User: The target is an acyl carrier protein from Microbacteriaceae: MSESITSESAAAVSESPVALWLIDRIRFYDQVDAETITLDAPLTDLGLDSIYVLTLCGDIEDTYGLAIDPTFFADYATLGELADGLSARIDGK

The starting nanobody, numbered sequentially, is: QVQLQESGGGLVQAGGSLRLSCAASGRTSSISISGWFRQAPGKEREFVAAITRSGRYTNYADSVKGRFTISRDNAKNTVYLQMNSLKPEDTAVYYCAAFIFIPGGKREEYWGQGTQVTVSS

Modelled complex:
């Protein structure tokens, strides 16, 4: 049942490949329960300590060719806002 | 598997500088991220700074930004923490840490024995 409204709404709202990729990466780090990883989740709730933030920076560069330092994440409150910001950086080339 | 040895700690006046070194041995090519943590008496160990193996990305605790710089020399398997503008609040045992990431998101953590930094006012 975890996928009823949140999954369907997230999938419909987050057809962005970046949002899906971020959710998958944070799930892969395995620091929080998978059902808590939603676009409305606060970034502070996602198990991204100071070390996993650096890991994510590396993963972003490997995947999208975009150099992001850790201060980038401070501008966003939720995973969805981060996904939108990252998408804009990728698209704004 | 990974052994870490800190050096460079000591007593310094407020406003002064110290440079810590952390020499790594063992499976050093597997280290993904290196970092520094510190623990003051009666407090929990807290993050200070971290750097990726390539040196491309760094992260700092807010309390040390602009004053501390982490760097690395991969040829020597050594990570450095340059600490400038030291304050009494920086007094702590400083621990070097190394992190190896494995499938499933888990990480192996290796810790040095610590080096004391004391900042007198």
């Amino acid at each position: 049942m975890s996928e009823s409204i949140t999954s369907e709404s997230a999938a419909a709202v987050s057809e962005s490949p970046v949002a899906l990729w971020l959710i998958d990466r944070i799930r892969f780090y395995d620091q929080v329960d998978a059902e808590t990883i939603t676009l409305d989740a606060p970034l502070t709730d996602l198990g991204l300590d100071s070390i996993y933030v650096l890991t994510l920076c590396g993963d972003i560069e490997d995947t999208y060719g975009l150099a992001i330092d850790p201060t980038f994440f401070a501008d966003y409150a939720t995973l969805g806002e981060l996904a939108d910001g990252l998408s804009a950086r990728i698209d704004g080339k | 598997q990974v052994q870490l040895q800190e050096s460079g700690g000591g007593l310094v006046q407020a406003g002064g500088s110290l440079r810590l070194s952390c020499a790594a041995s063992g499976r050093t090519s597997s280290i993904s991220i290196s970092g520094w943590f510190r623990q003051a008496p009666g407090k929990e160990r807290e993050f200070v700074a971290a750097i990726t193996r390539s040196g491309r990305y760094t992260n700092y605790a807010d309390s040390v930004k602009g004053r501390f710089t982490i760097s690395r020399d991969n040829a020597k398997n050594t990570v450095y923490l340059q600490m400038n503008s030291l304050k009494p609040e920086d007094t702590a045992v400083y621990y070097c840490a190394a992190f190896i990431f494995i499938p499933g998101g888990k990480r192996e953590e290796y810790w040095g024995q610590g080096t004391q930094v004391t900042v007198s006012s």

How does it sit?

Expert: Binder Ile33, Phe47, Asn59, Phe99 and Phe101 cover the target's helical stretch from Ser50 to Thr55. Binder Tyr57 lies against target Cys57 and Ile68, while binder Arg56 and Arg107 form salt bridges with target Glu61 and Asp49, respectively. All structures and binding changes here are computed, not measured.

User: The first round mutates binder isoleucine 33 to threonine and asparagine 59 to histidine. What happens?

Expert: Predicted binding is reduced, with no reliable pose. Ile33 packs against target Ile51 and Leu54, and Asn59 hydrogen-bonds to the target's Ser50 backbone; either loss could matter. The start remains the running best.

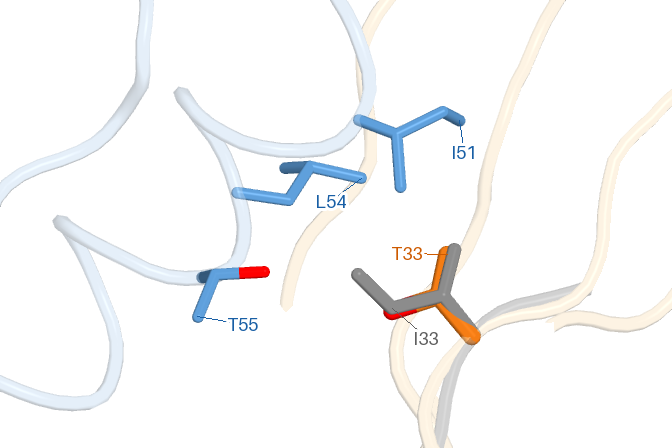
Isoleucine 33 to threonine near target Ile51, Leu54 and Thr55, with the old side chain gray, the new orange and target residues blue. Dashes in these pictures mark polar contacts in a single prediction; only those that persist from model to model count as bonds in the text.

User: What about isoleucine 33 to leucine, alanine 50 to valine and lysine 106 to valine?

Expert: This is predicted to bind worse, again without a dependable pose. Reshaping two side chains beside target Ile51 and Leu54 may spoil the fit.

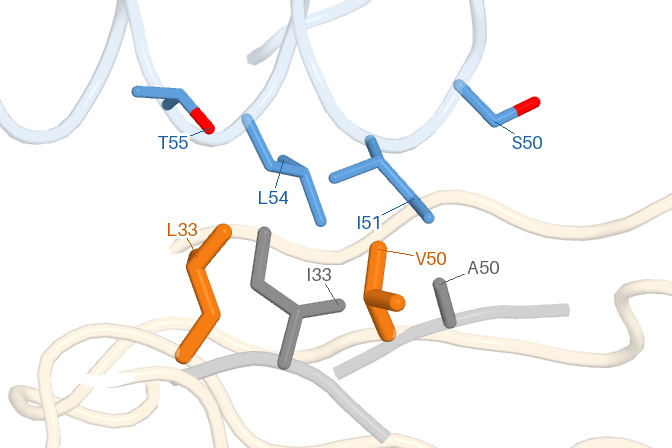
Isoleucine 33 to leucine and alanine 50 to valine near target Ile51 and Leu54.

User: Isoleucine 51 to leucine, threonine 58 to serine and glycine 104 to tyrosine?

Expert: Predicted binding is about unchanged, so none is kept. The first two positions stay peripheral. Tyr104 gains packing and a backbone hydrogen bond with target Phe28, without evident benefit.

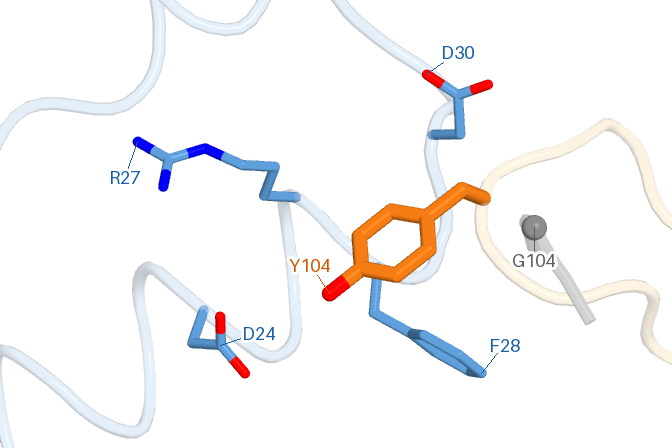
Glycine 104 to tyrosine near target Phe28 and Asp30.

User: Phenylalanine 99 to tryptophan, phenylalanine 101 to glycine and glycine 104 to arginine?

Expert: Predicted binding stays about level, and the start stands. Trp99 still meets target Ile51. Gly101 loses target Tyr52 and Thr55, perhaps offset by Arg104 reaching the target's Arg27 backbone and Phe28.

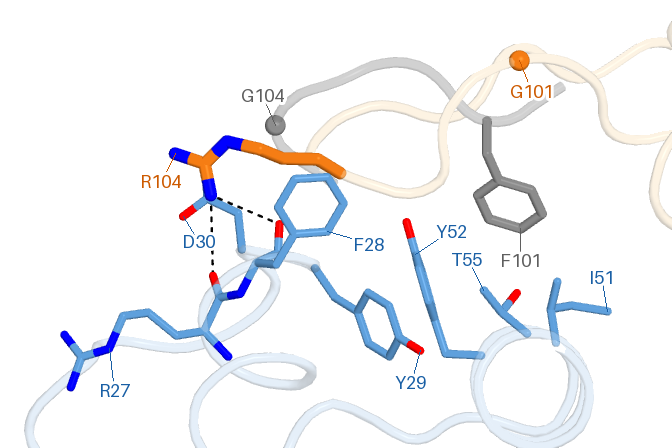
Glycine 104 to arginine and phenylalanine 101 to glycine near target Arg27, Phe28 and Tyr52.

User: Asparagine 59 to tyrosine, glycine 104 to arginine and arginine 107 to tyrosine?

Expert: Predicted binding falls, and the pose is uncertain. Tyrosines replace both Asn59's hydrogen-bonding amide and the charge facing target Asp49, either a plausible cost.

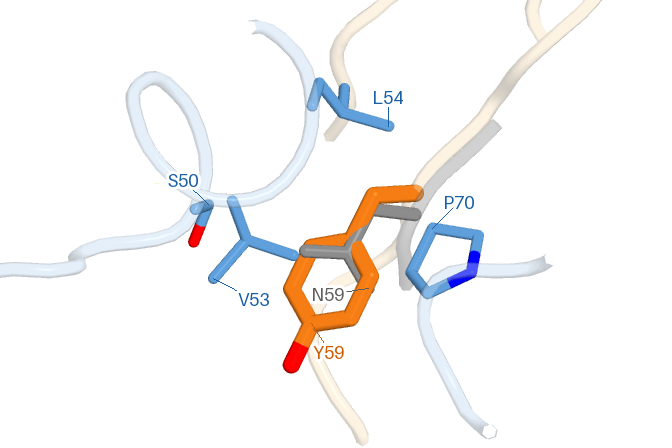
Asparagine 59 to tyrosine near target Ser50 and Leu54.

User: Threonine 52 to tyrosine and phenylalanine 101 to methionine?

Expert: The pair is predicted to bind far better and becomes the running best. Where threonine only grazes target Leu54, binder Tyr52 rests on target Gly58, whose missing side chain probably leaves room for a ring. Flexible Met101 keeps the contacts with target Tyr52 and Thr55. Their contributions cannot be separated.

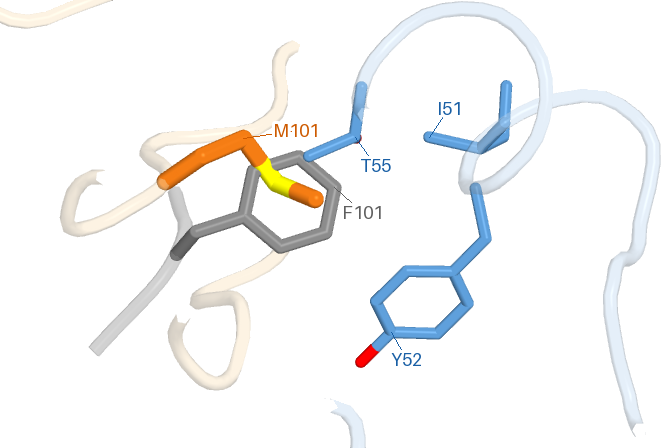
Phenylalanine 101 to methionine near target Tyr52 and Thr55.

User: From there, tyrosine 52 to threonine, glycine 104 to serine and lysine 106 to arginine?

Expert: Predicted binding is greatly reduced, despite a salt bridge from Arg106 to target Asp30. The ring on target Gly58 is gone, suggesting it matters, and binder Phe37 loses target Ile51.

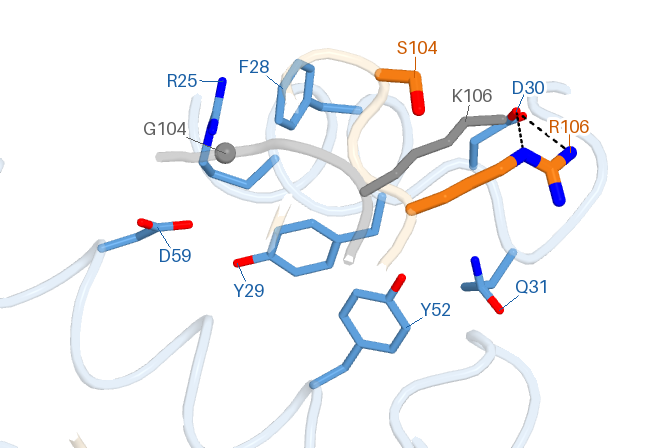
Lysine 106 to arginine and glycine 104 to serine near target Phe28 and Asp30.

User: Phenylalanine 99 to isoleucine and glycine 105 to arginine?

Expert: This variant is predicted to bind worse. Smaller Ile99 hardly reaches target Ile51, and binder Phe37 loses it too, probably loosening the hydrophobic cluster. Arg105 finds no lasting partner.

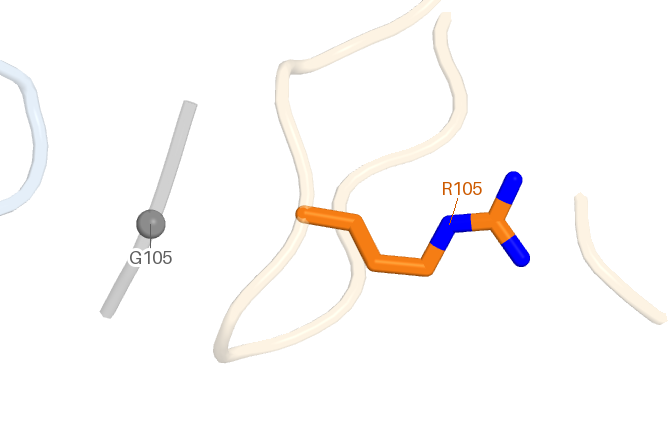
Glycine 105 to arginine, with no target residue close enough to draw.

User: Arginine 56 to glutamate and glycine 105 to tyrosine?

Expert: Predicted binding drops sharply. A salt bridge with target Glu61 gives way to neighbouring negative charges, which likely repel. Tyr105 only brushes target Phe28.

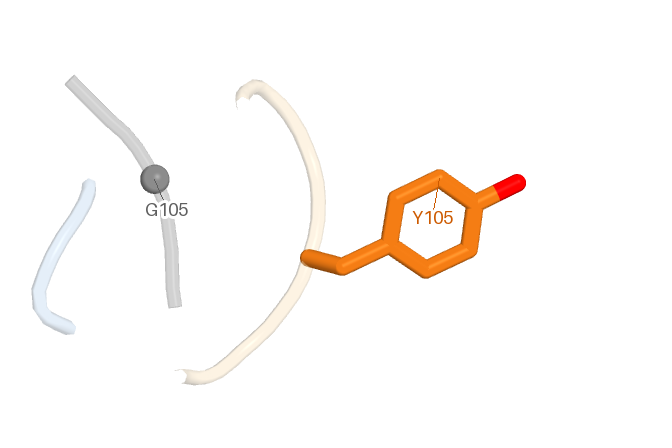
Glycine 105 to tyrosine, with no target residue within drawing range.

User: Tyrosine 57 to glutamate, phenylalanine 99 to tryptophan and arginine 107 to glutamine?

Expert: The result is predicted to bind far worse, with no trustworthy pose. Replacing Tyr57, which hydrogen-bonds to target Glu61, with an acid may cause repulsion, and Gln107 lacks a charge for target Asp49.

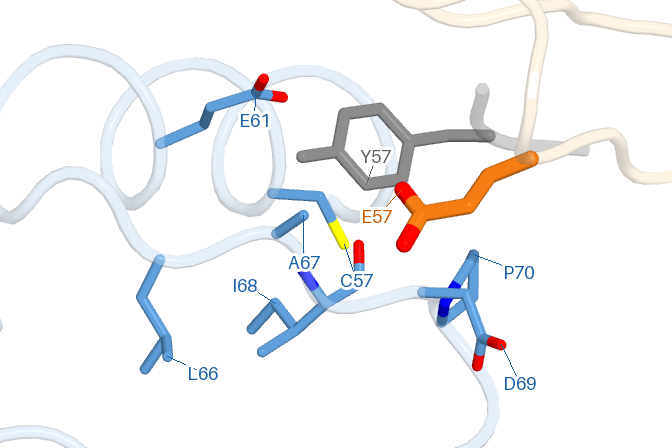
Tyrosine 57 to glutamate near target Cys57, Glu61 and Ile68.

User: Tyrosine 57 to leucine and asparagine 59 to threonine?

Expert: Predicted binding is reduced. Leu57 packs on target Cys57 and Asp69, but the hydrogen bonds from these positions to target Glu61 and Ser50 vanish. New bonds from binder Tyr52 and Arg53 to target Asp62 apparently cannot compensate.

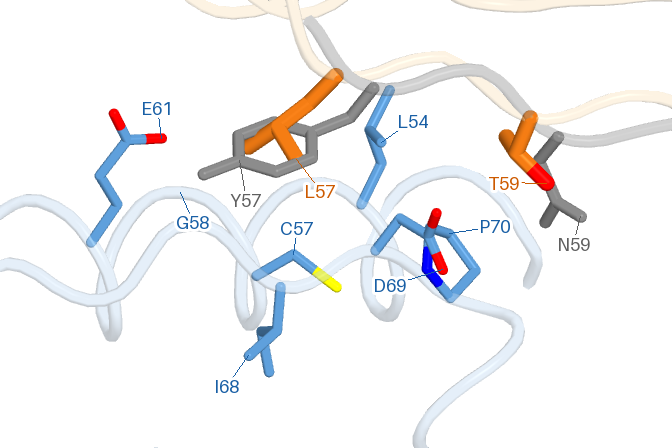
Tyrosine 57 to leucine and asparagine 59 to threonine near target Leu54, Cys57 and Asp69.

User: Isoleucine 102 to leucine, glycine 104 to asparagine and arginine 107 to lysine?

Expert: Predicted binding is improved, and all three join the running best. The contacts hardly explain it: Leu102 and Asn104 skim target Phe28, while Lys107 keeps target Tyr52 but loses Ile51 and the Asp49 salt bridge. Binder Tyr57 does gain packing on target Glu61.

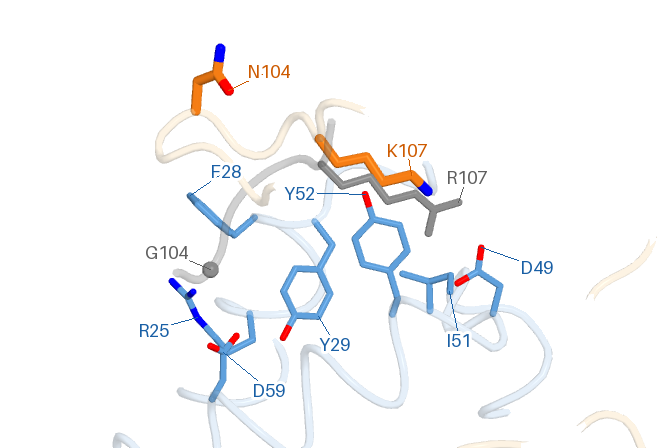
Arginine 107 to lysine and glycine 104 to asparagine near target Phe28, Asp49 and Tyr52.

User: Next, leucine 102 to glycine and proline 103 to glutamate?

Expert: Predicted binding is essentially unchanged, and neither is adopted. Both positions merely graze target Phe28 before and after, suggesting a tolerant edge.

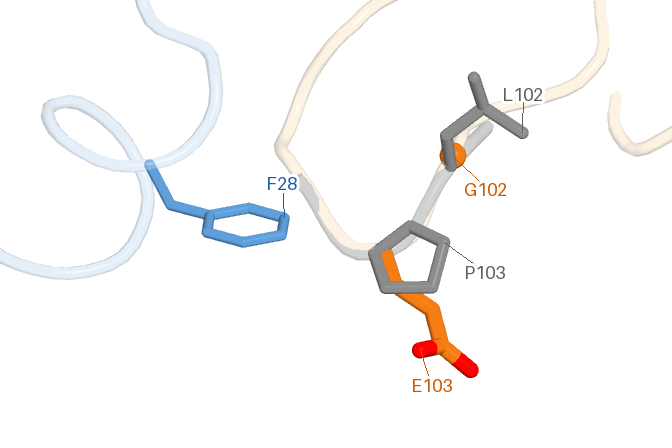
Leucine 102 to glycine and proline 103 to glutamate near target Phe28.

User: Isoleucine 51 to leucine and tyrosine 57 to aspartate?

Expert: This pair is predicted to bind far worse. Binder Leu51 remains peripheral, so the likelier cause is Asp57, which gives up tyrosine's broad packing and puts negative charge beside target Glu61.

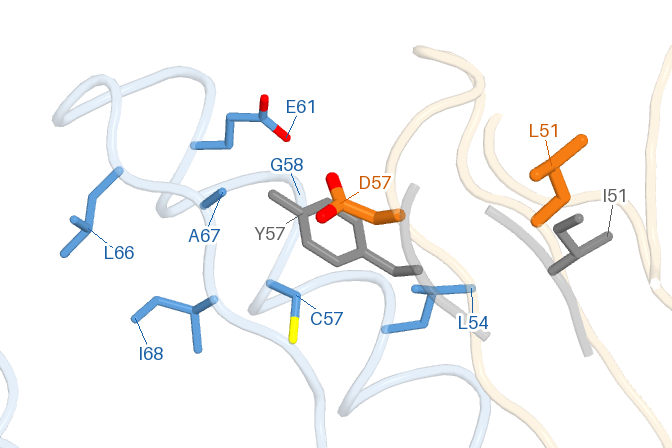
Tyrosine 57 to aspartate and isoleucine 51 to leucine near target Leu54 and Glu61.

User: Isoleucine 33 to leucine and tyrosine 57 to leucine?

Expert: Predicted binding is much reduced. Leu33 keeps target Ile51 but loses Leu54 and Thr55, while Leu57 and binder Arg56 both lose packing on target Glu61. Either region could be responsible.

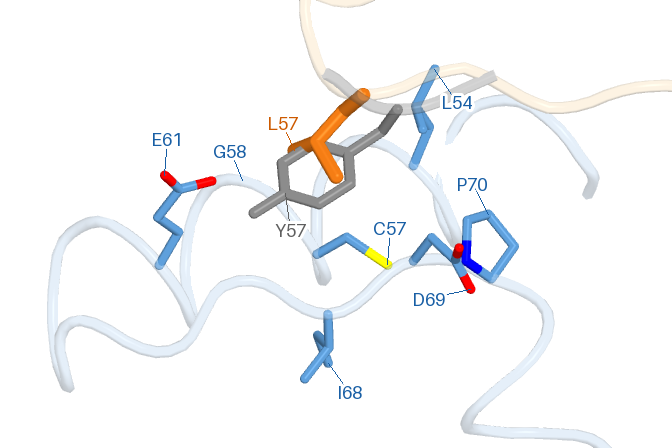
Tyrosine 57 to leucine near target Cys57, Glu61 and Asp69.

User: Tyrosine 52 to arginine, tyrosine 57 to glycine and leucine 102 to serine?

Expert: The trio is predicted to bind far worse. Arg52 forms a salt bridge with target Glu61, but Gly57 abandons the surface from target Cys57 to Pro70, probably a greater loss. Ser102 stays marginal.

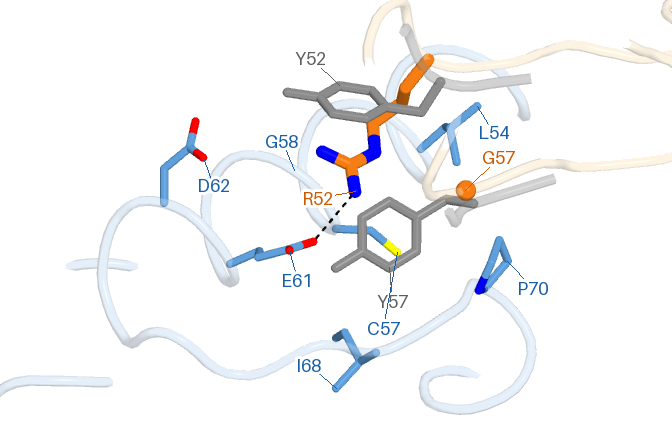
Tyrosine 57 to glycine and tyrosine 52 to arginine near target Cys57, Gly58 and Glu61.

User: Isoleucine 33 to leucine and asparagine 104 to histidine?

Expert: Predicted binding falls steeply. His104 remains at the edge, binder Lys107 loses target Tyr52, and Leu33 again misses target Leu54 and Thr55. Isoleucine's branching near the backbone seems to suit this spot.

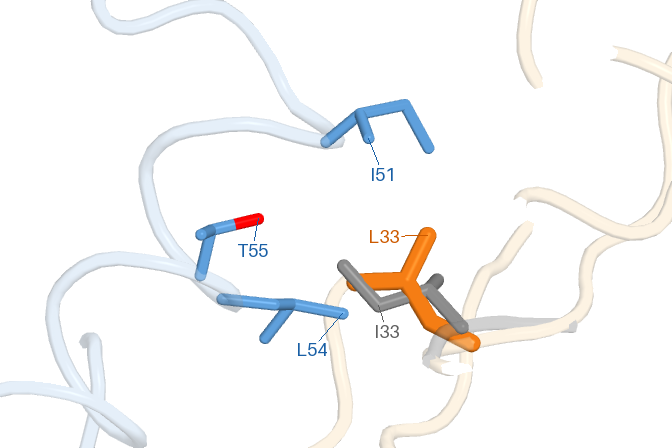
Isoleucine 33 to leucine near target Ile51, Leu54 and Thr55.

User: Arginine 56 to lysine and tyrosine 57 to valine?

Expert: Together they are predicted to bind better, becoming the running best. Lys56 stays against target Glu61 without the salt bridge. Val57 loses tyrosine's hydrogen bond but packs on target Leu54, Ala67 and Asp69. Binder Phe47 gains target Ile51, and binder Tyr52 hydrogen-bonds to target Asp62. Compact valine may allow closer seating, though neither mutation is tested alone.

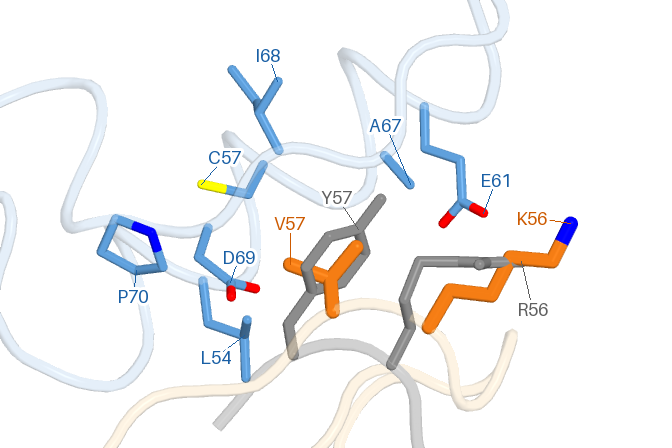
Tyrosine 57 to valine and arginine 56 to lysine near target Leu54, Glu61, Ala67 and Asp69.

User: Tyrosine 52 to phenylalanine, threonine 58 to aspartate and glycine 105 to alanine?

Expert: Predicted binding is greatly reduced, with no credible pose. Phe52 lacks the hydroxyl that bonds to target Asp62, and Asp58 puts an acid where the binder's backbone bonds to target Asp69. Both could hurt, as could stiffening the loop at Gly105.

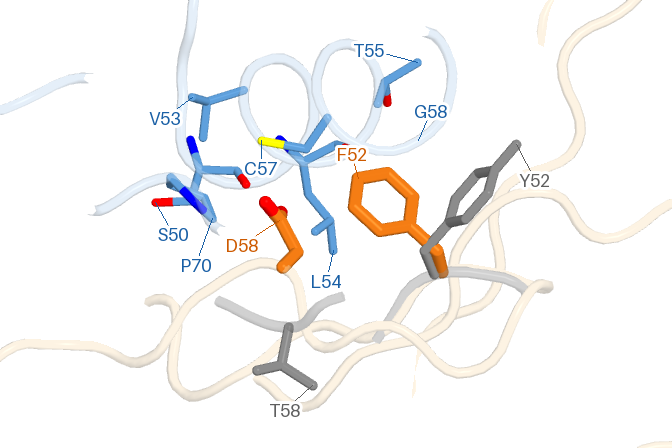
Tyrosine 52 to phenylalanine and threonine 58 to aspartate near target Leu54, Gly58 and Pro70.

User: Which design comes out best overall?

Expert: The one carrying Tyr52, Lys56, Val57, Met101, Leu102, Asn104 and Lys107. It has a confidently modelled interface and is predicted to bind far better than the start: QVQLQESGGGLVQAGGSLRLSCAASGRTSSISISGWFRQAPGKEREFVAAIYRSGKVTNYADSVKGRFTISRDNAKNTVYLQMNSLKPEDTAVYYCAAFIMLPNGKKEEYWGQGTQVTVSS

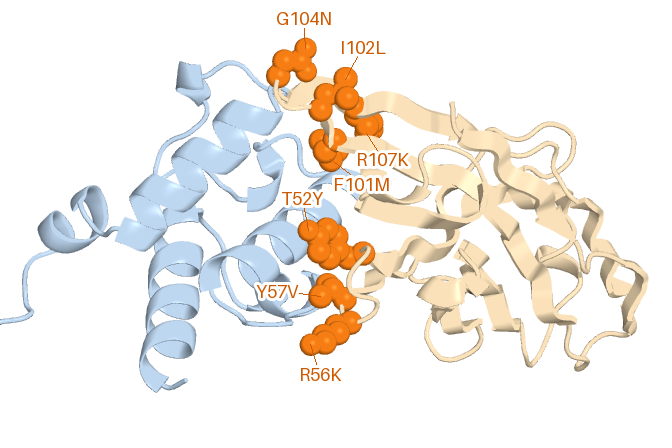
The final complex, with the target pale blue, the binder pale orange and side chains differing from the start as orange spheres.

User: What does this target want from a binder?

Expert: The predictions favor hydrophobic cover for target Ile51, Leu54 and Thr55, supplied by binder Ile33, Phe37, Phe47, an aromatic residue at 99 and Met101. They favor binder Tyr52 over target Gly58 and Asp62, Asn59 bonding to the target's Ser50 backbone, and Lys107 against target Tyr52. Near acidic target Glu61 and Asp62, they favor binder Arg53, hydrogen-bonding Ser54 and Lys56, paired with Val57. Binder positions 102 to 104 look more tolerant.

Since mutations come in groups, the warnings are inferences: avoid acids at binder positions 56 to 58, leucine or glycine at 57, and replacing Ile33, Tyr52 or Asn59. An extra salt bridge does not by itself ensure better predicted binding.